Q: An arginine juts from a helix of archaeal large ribosomal subunit protein eL8, facing both chains of a designed antibody Fv. The target sequence is: MTMATYIKFETTAALAEKALKALEVARTTGKIRIGVNEVTKSIERGKAKLVIMAEDVDPPEIMIHIPILCNEKKIPYVYVKTKDELGKTAGLKVSTSSIAISDEGKAKKQIEEIQKDLEKIGK

The starting design is: VH: QVQLVQSGAEVKKPGSSVKVSCKASGGTFKFPTTHWVRQAPGQGLEWMGEIIMYFGITDYNQRFKGRVTITADESTSTAYMELSSLRSEDTAVYYCARSNSSGPFPMFLIWGQGTLVTVSS VL: DIVMTQTPLSLSVTPGQPASISCRSSQSLQSSNGSTFLHWYLQKPGQSPQLLIYEASKRASGVPDRFSGSGSGTDFTLKISRVEAEDVGVYYCMQSLEVPYTFGQGTKLEIK

This is the structural model for those sequences.
Amino acid sequence: MTMATYIKFETTAALAEKALKALEVARTTGKIRIGVNEVTKSIERGKAKLVIMAEDVDPPEIMIHIPILCNEKKIPYVYVKTKDELGKTAGLKVSTSSIAISDEGKAKKQIEEIQKDLEKIGK
Amino acid sequence: QVQLVQSGAEVKKPGSSVKVSCKASGGTFKFPTTHWVRQAPGQGLEWMGEIIMYFGITDYNQRFKGRVTITADESTSTAYMELSSLRSEDTAVYYCARSNSSGPFPMFLIWGQGTLVTVSS
Amino acid sequence: DIVMTQTPLSLSVTPGQPASISCRSSQSLQSSNGSTFLHWYLQKPGQSPQLLIYEASKRASGVPDRFSGSGSGTDFTLKISRVEAEDVGVYYCMQSLEVPYTFGQGTKLEIK
Repeated sequence: MTMATYIKFETTAALAEKALKALEVARTTGKIRIGVNEVTKSIERGKAKLVIMAEDVDPPEIMIHIPILCNEKKIPYVYVKTKDELGKTAGLKVSTSSIAISDEGKAKKQIEEIQKDLEKIGK
Repeated sequence: QVQLVQSGAEVKKPGSSVKVSCKASGGTFKFPTTHWVRQAPGQGLEWMGEIIMYFGITDYNQRFKGRVTITADESTSTAYMELSSLRSEDTAVYYCARSNSSGPFPMFLIWGQGTLVTVSS
Repeated sequence: DIVMTQTPLSLSVTPGQPASISCRSSQSLQSSNGSTFLHWYLQKPGQSPQLLIYEASKRASGVPDRFSGSGSGTDFTLKISRVEAEDVGVYYCMQSLEVPYTFGQGTKLEIK
């Protein structure tokens, strides 16, 4: 583990799947923000409802602030294994490091369940 | 207690540039966002832009895009606002403000004392 | 850009009497989850602005309880239940829903 790592906890495969399903619903019925800069702005402005980060971002230093800012703003966050999977779920032809759901759309209950799962592991 | 201290008043000629500094002291937010807001004499408040200081992520009021550059020196907890191609209409008090990093919304909780910039021939 | 319109632009109040200031936005300032992106500031004479009310109705730390905010959607109100001499200044509403953040024109409060 490096001091600069942005991965603060292990996301189970089940929790990651819930997050990707919530993302699909929010993409089509709500609003999402894509990439480090837009995610960061969404968190800072109090608009982000859930933040999803890929675990394979290189260099990892571009991601360091996201968990810290999420904790300060009380925004739930989770990890998925790859940028490719995250990008594909967001409807992109390219990978992405991170996504924020800024308007839950029809994913509100799914995000609430993710929040409860995170609370069970102290997050 | 956190305070924002701005650089002193300036008198500038039309066509020149001005750079105003804003330094935080007495405490720290971990990832502060510094906003710049100006107020022409006898007028209201106008948001100019912002910087998330740790990452240099900026956003600007498009009325000023091309003339405003906001930068930061995280090591000194100082933000800077540079306004170029000055006109007489740019005569104003320029304020910096910081949002509270704890909480769900941006708000201008802490304001600097203001810097008067006078643009005259 | 979201236009913020304050009324009145000037208000003269006898000490001890209530005051009410209206702020209207050109579009709703509430997100789909009910969060409200409307804030109030007071600029006392010769001073920098200071936060009074955030999220339409929440008082900032140290703000007396005679100040209250209300409203939703596009219509918001700041009320002072009993105006005191220290309340003199210009009151601004501000939206933080979208960039550029915008302020109302200001309402100057004076004592009769």

How do they meet?

A: Every structure and binding outcome here is a computational estimate, with nothing measured. Numbering runs sequentially along each chain, without an antibody scheme. That arginine, target R45, forms a salt bridge with heavy-chain E50 and D59 and a hydrogen bond with light-chain Y101. The heavy chain also covers the helices bearing target K41, E44, H65 and I68, while the light chain reaches target K47 and K49.

Q: The start is our first reference, the design to beat. What does light-chain S31D do to affinity?

A: This CDR-L1 serine has no lasting contact with the target. Predicted affinity increases, and the variant becomes the reference. The aspartate forms a salt bridge with target K49, the likely source of the gain, while light-chain S32 moves its hydrogen bond from target D103 to E104.

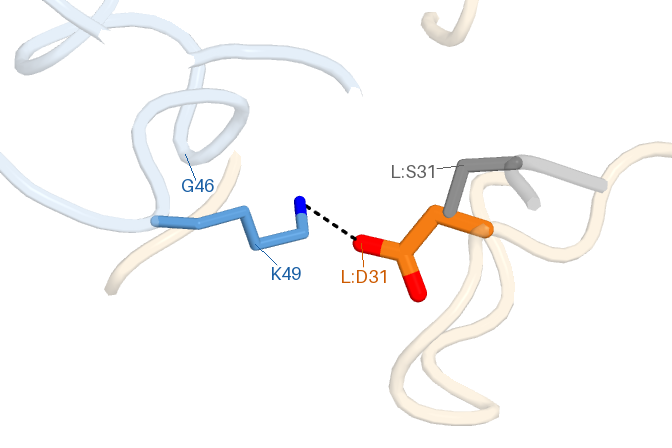
Light-chain S31D, with the old side chain gray, the new one orange, and target G46 and K49 blue. Throughout, dashed lines are the polar contacts of just the one model drawn; the discussion ignores those that don't recur across predictions.

Q: Does light-chain F37W bind worse than the reference?

A: The phenylalanine, also in CDR-L1, rests against target K47. Yes, predicted binding is far worse, so it stays. No reliable pose emerges for the variant; the larger indole may not fit the available space.

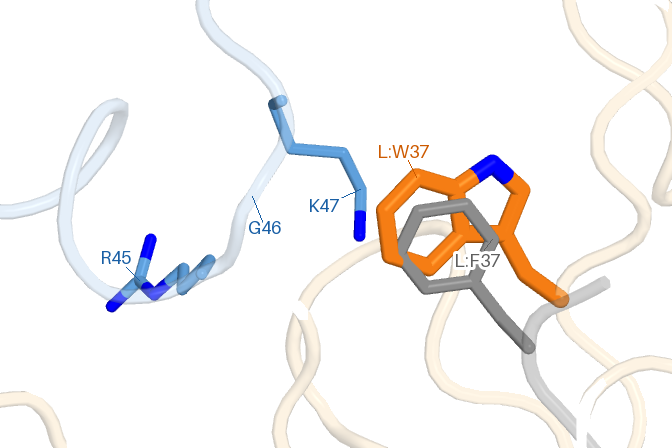
Light-chain F37W with target R45, G46 and K47.

Q: Is there any binding penalty from light-chain D31I?

A: This aspartate pairs with target K49. Yes, a large penalty is predicted, and the substitution is dropped. The variant cannot be placed with confidence, but isoleucine cannot form a salt bridge. Since aspartate also beats serine, negative charge probably matters here.

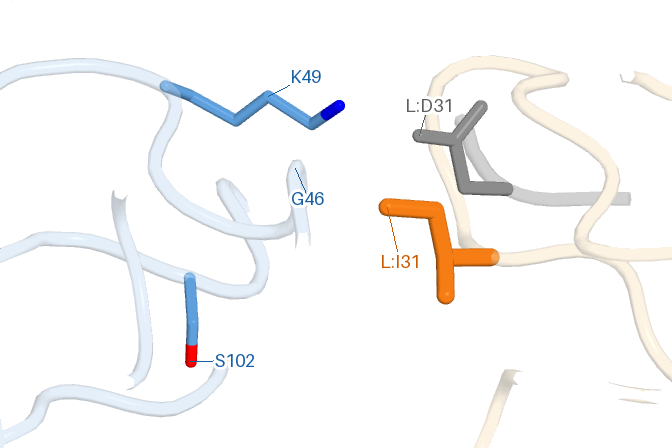
Light-chain D31I with target G46, K49 and S102.

Q: Should I prioritize light-chain N33I+Y101T?

A: Light-chain N33 lies against target K49, and Y101, in CDR-L3, hydrogen-bonds to target R45. No, expected binding falls sharply, and the reference stands. There is no dependable pose to inspect. Disturbing either contact could be costly, and this round cannot separate the two.

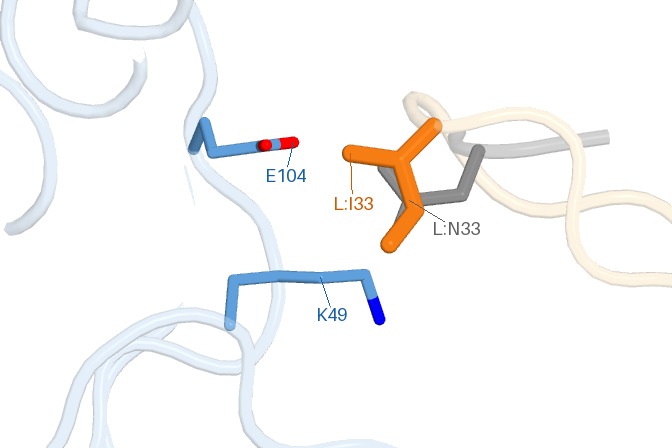
Light-chain N33I with target K49 and E104.

Q: True or false: light-chain V99E and the reference bind about equally.

A: This CDR-L3 valine only grazes target R45. False; the variant is predicted to bind far worse and is set aside. Its pose is uncertain, so contacts offer no explanation. Perhaps the carboxylate loses surrounding water without reaching a position to pair with the arginine.

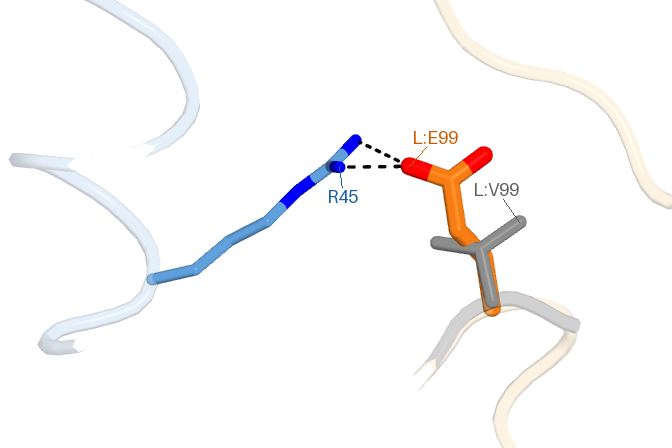
Light-chain V99E with target R45.

Q: How does light-chain N33Y affect affinity?

A: The asparagine sits against target K49. Computed affinity decreases greatly, so it is retained. Again no trustworthy pose results. Both variants replacing it fare badly, suggesting a preference for a small polar residue, though only this round isolates the position.

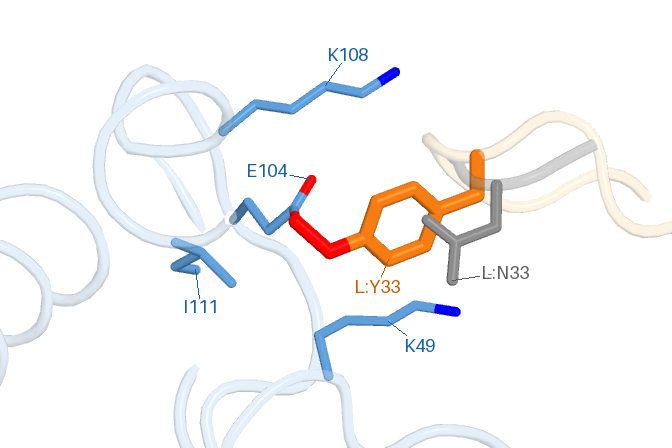
Light-chain N33Y with target K49, E104, K108 and I111.

Q: Is heavy-chain I57L+F105S a weaker binder than the reference?

A: Heavy-chain I57, in CDR-H2, lies across target N37, T40 and K41, while F105, in CDR-H3, brushes target R45. No, it is predicted to be stronger, and both substitutions carry forward. Leucine and serine touch the same residues as before, and heavy-chain P104 loses a backbone hydrogen bond with target G46. These contacts do not explain the gain, and neither substitution can be credited alone.

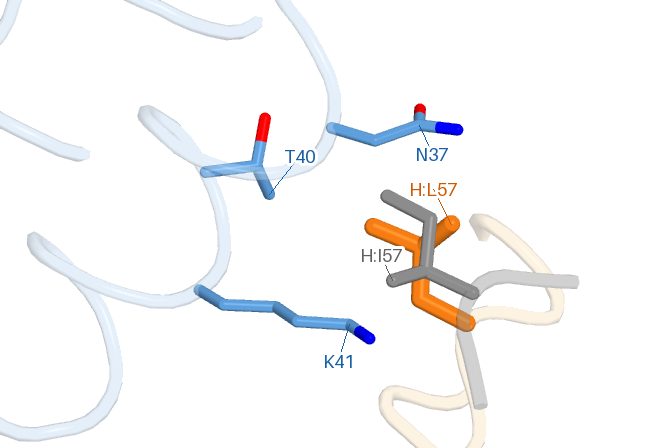
Heavy-chain I57L with target N37, T40 and K41.

Q: Does heavy-chain D59E+P106V+M107W carry a binding penalty?

A: The aspartate forms salt bridges with target K41 and R45, the proline leans on target R45, and the methionine has no consistent target contact. There is no penalty; the prediction is a bonus, making this the reference.

The glutamate both pairs with target R45 and lies against it, though the bridge to K41 is absent. Valine keeps the contact with that arginine, and tryptophan finds no steady target partner. Heavy-chain I52 loses its packing against target K41, as does light-chain F37 against target K47. The longer acid may suit the arginine better, but the gain belongs to all three substitutions together.

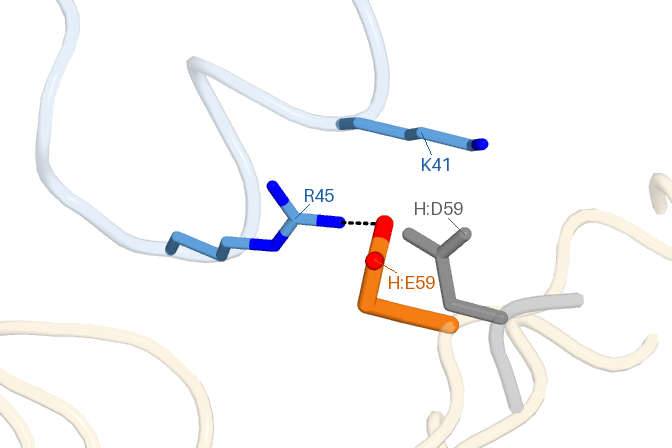
Heavy-chain D59E with target K41 and R45.

Q: Does heavy-chain L57I+E59D, combined with light-chain S32N, deserve priority?

A: The leucine covers target N37, T40 and K41, and the glutamate holds target R45. The serine has a hydrogen bond to target E104 and a backbone one to K108. No, predicted binding falls, and the reference holds.

Isoleucine misses target N37, aspartate keeps the salt bridge without the packing, and asparagine merely skims target K108, with both hydrogen bonds gone. Any of these losses could contribute.

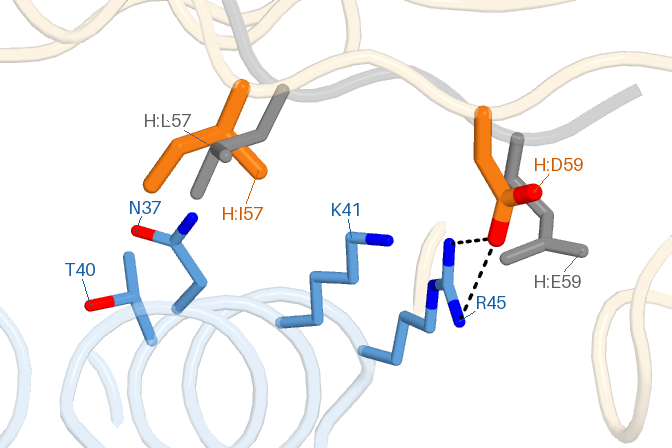
Heavy-chain L57I+E59D with target N37, T40, K41 and R45.

Q: Heavy-chain L109Y binds about as well as the reference: true or false?

A: This CDR-H3 leucine makes no sustained target contact. True, modelled binding is about equal, and the reference is unchanged. Tyrosine makes no such contact either, which probably explains the indifference.

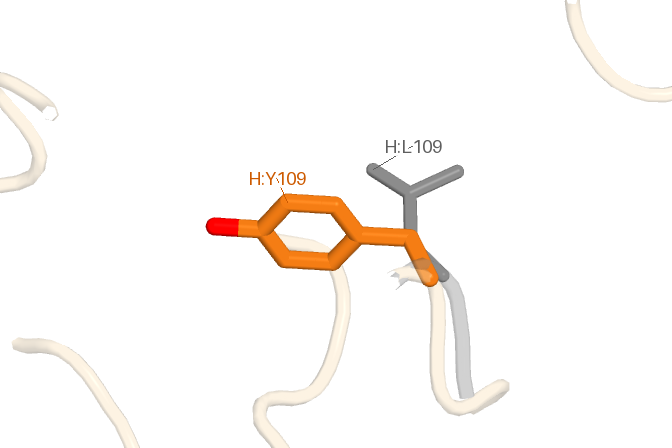
Heavy-chain L109Y, with no target residue near enough to draw.

Q: What is the effect of light-chain F37M on affinity?

A: In the current reference, the ring only lightly touches target R45 and G46. Predicted affinity decreases, so phenylalanine stays. Methionine retains just a faint contact with target G46. With tryptophan also unfavorable, phenylalanine's particular shape may support the surrounding loops.

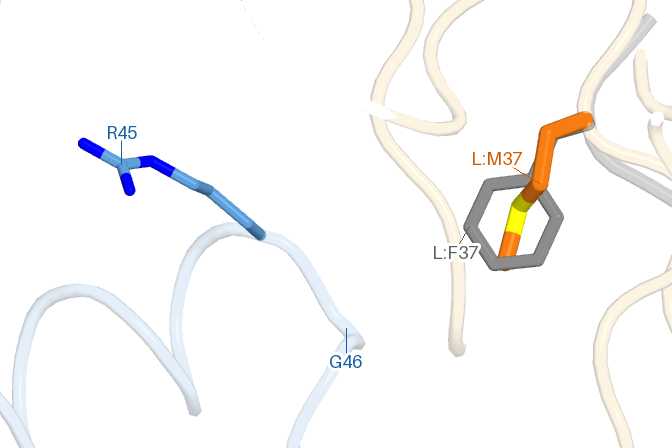
Light-chain F37M with target R45 and G46.

Q: Is heavy-chain S105T worse at binding than the reference?

A: The serine now just reaches target K73. No, it is better in the prediction and becomes the reference. Threonine makes a backbone hydrogen bond to target K73, and heavy-chain I52 regains its packing against target K41. Because the new bond uses the backbone, the branched side chain may help by steadying the loop.

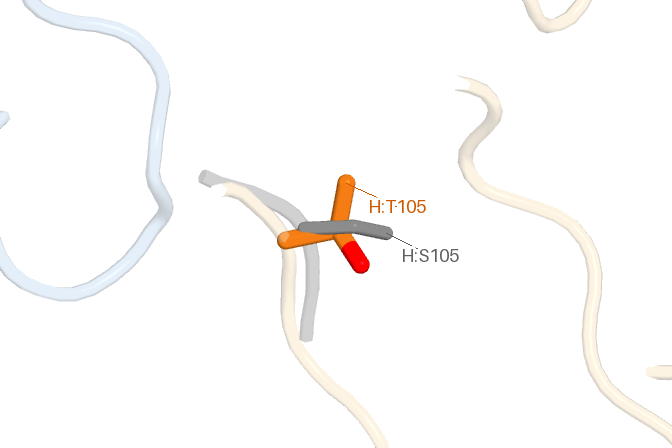
Heavy-chain S105T, with no target residue close enough to be shown.

Q: Any cost to binding from heavy-chain F55N?

A: This CDR-H2 ring sits against target H65. Yes, the computed cost is large, and the substitution is discarded. No convincing pose is found, but a small polar amide probably cannot replace the broad surface that phenylalanine offers the histidine.

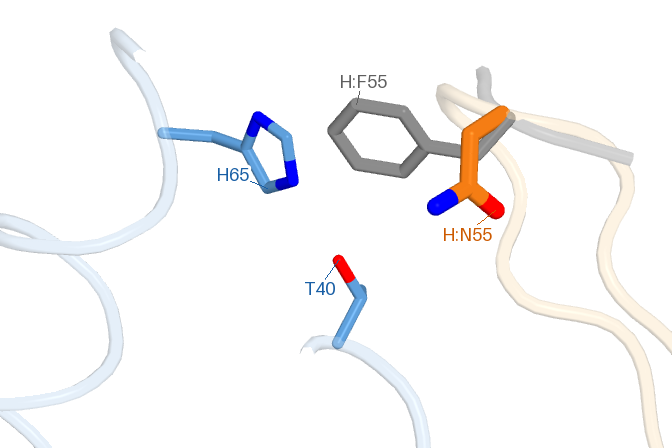
Heavy-chain F55N, laid onto the earlier design's pose, with target T40 and H65.

Q: Should I prioritize heavy-chain G103R together with light-chain Y101N?

A: The CDR-H3 glycine hydrogen-bonds through its backbone to target E72 and K73, while the tyrosine now only brushes target R45. No, expected binding falls, and neither is kept.

Arginine preserves the bond to target K73, loses the one to E72, and brings positive charge near K74. Light-chain N101 and the backbone of light-chain S96 gain hydrogen bonds to target R45, but heavy-chain E59 loses its salt bridge and packing there and settles against target K41. Light-chain D31 adds packing against target K49, while heavy-chain T105 loses its bond to target K73. Repulsion and lost bonds plausibly outweigh the additions, though neither substitution can be blamed alone.

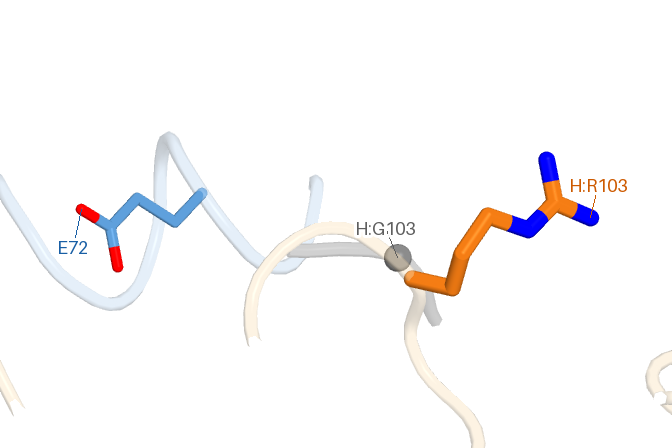
Heavy-chain G103R with target E72.

Q: Which design comes out best overall?

A: Relative to the start, it carries light-chain S31D and heavy-chain I57L+D59E+F105T+P106V+M107W. It is predicted to bind far better, with a confidently modelled interface. Its sequence is: VH: QVQLVQSGAEVKKPGSSVKVSCKASGGTFKFPTTHWVRQAPGQGLEWMGEIIMYFGLTEYNQRFKGRVTITADESTSTAYMELSSLRSEDTAVYYCARSNSSGPTVWFLIWGQGTLVTVSS VL: DIVMTQTPLSLSVTPGQPASISCRSSQSLQDSNGSTFLHWYLQKPGQSPQLLIYEASKRASGVPDRFSGSGSGTDFTLKISRVEAEDVGVYYCMQSLEVPYTFGQGTKLEIK

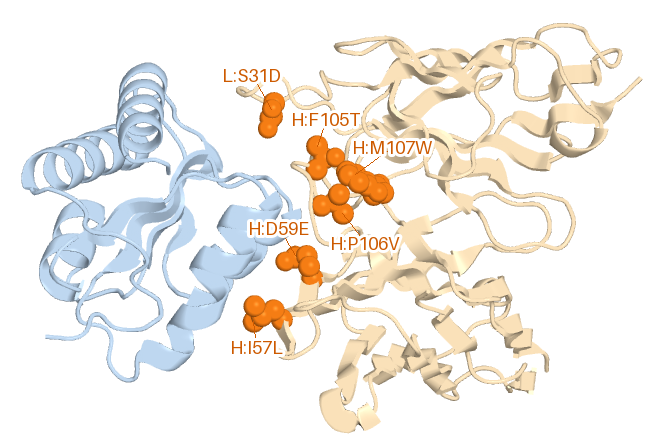
The final complex, with the target pale blue, the binder pale orange, and side chains that differ from the start as orange spheres.

Q: What does this target want from a binder?

A: The predictions favor well-placed acids facing its basic residues. In the final design, light-chain D31 pairs with target K49, heavy-chain E50 with target R45, and heavy-chain E59 with target K41 and R45.

They also favor nonpolar packing: heavy-chain V106 and light-chain V99 against target R45, aliphatic heavy-chain I52 and L57 along the helix bearing target K41, and aromatic heavy-chain F31 and F55 against target H65. Small residues supply hydrogen bonds: heavy-chain T33 to target E44, light-chain S32 to target E104 and K108, and the backbones of heavy-chain G103 and T105 to target K73. Several of these positions are never varied alone, so their roles are inferred.

The predictions argue against losing the acid at light-chain 31, enlarging light-chain N33, or replacing light-chain F37 or heavy-chain F55, and more tentatively against positive charge near target K74. They also disfavor glutamate at light-chain 99: a nearby arginine is not enough to make an acid useful.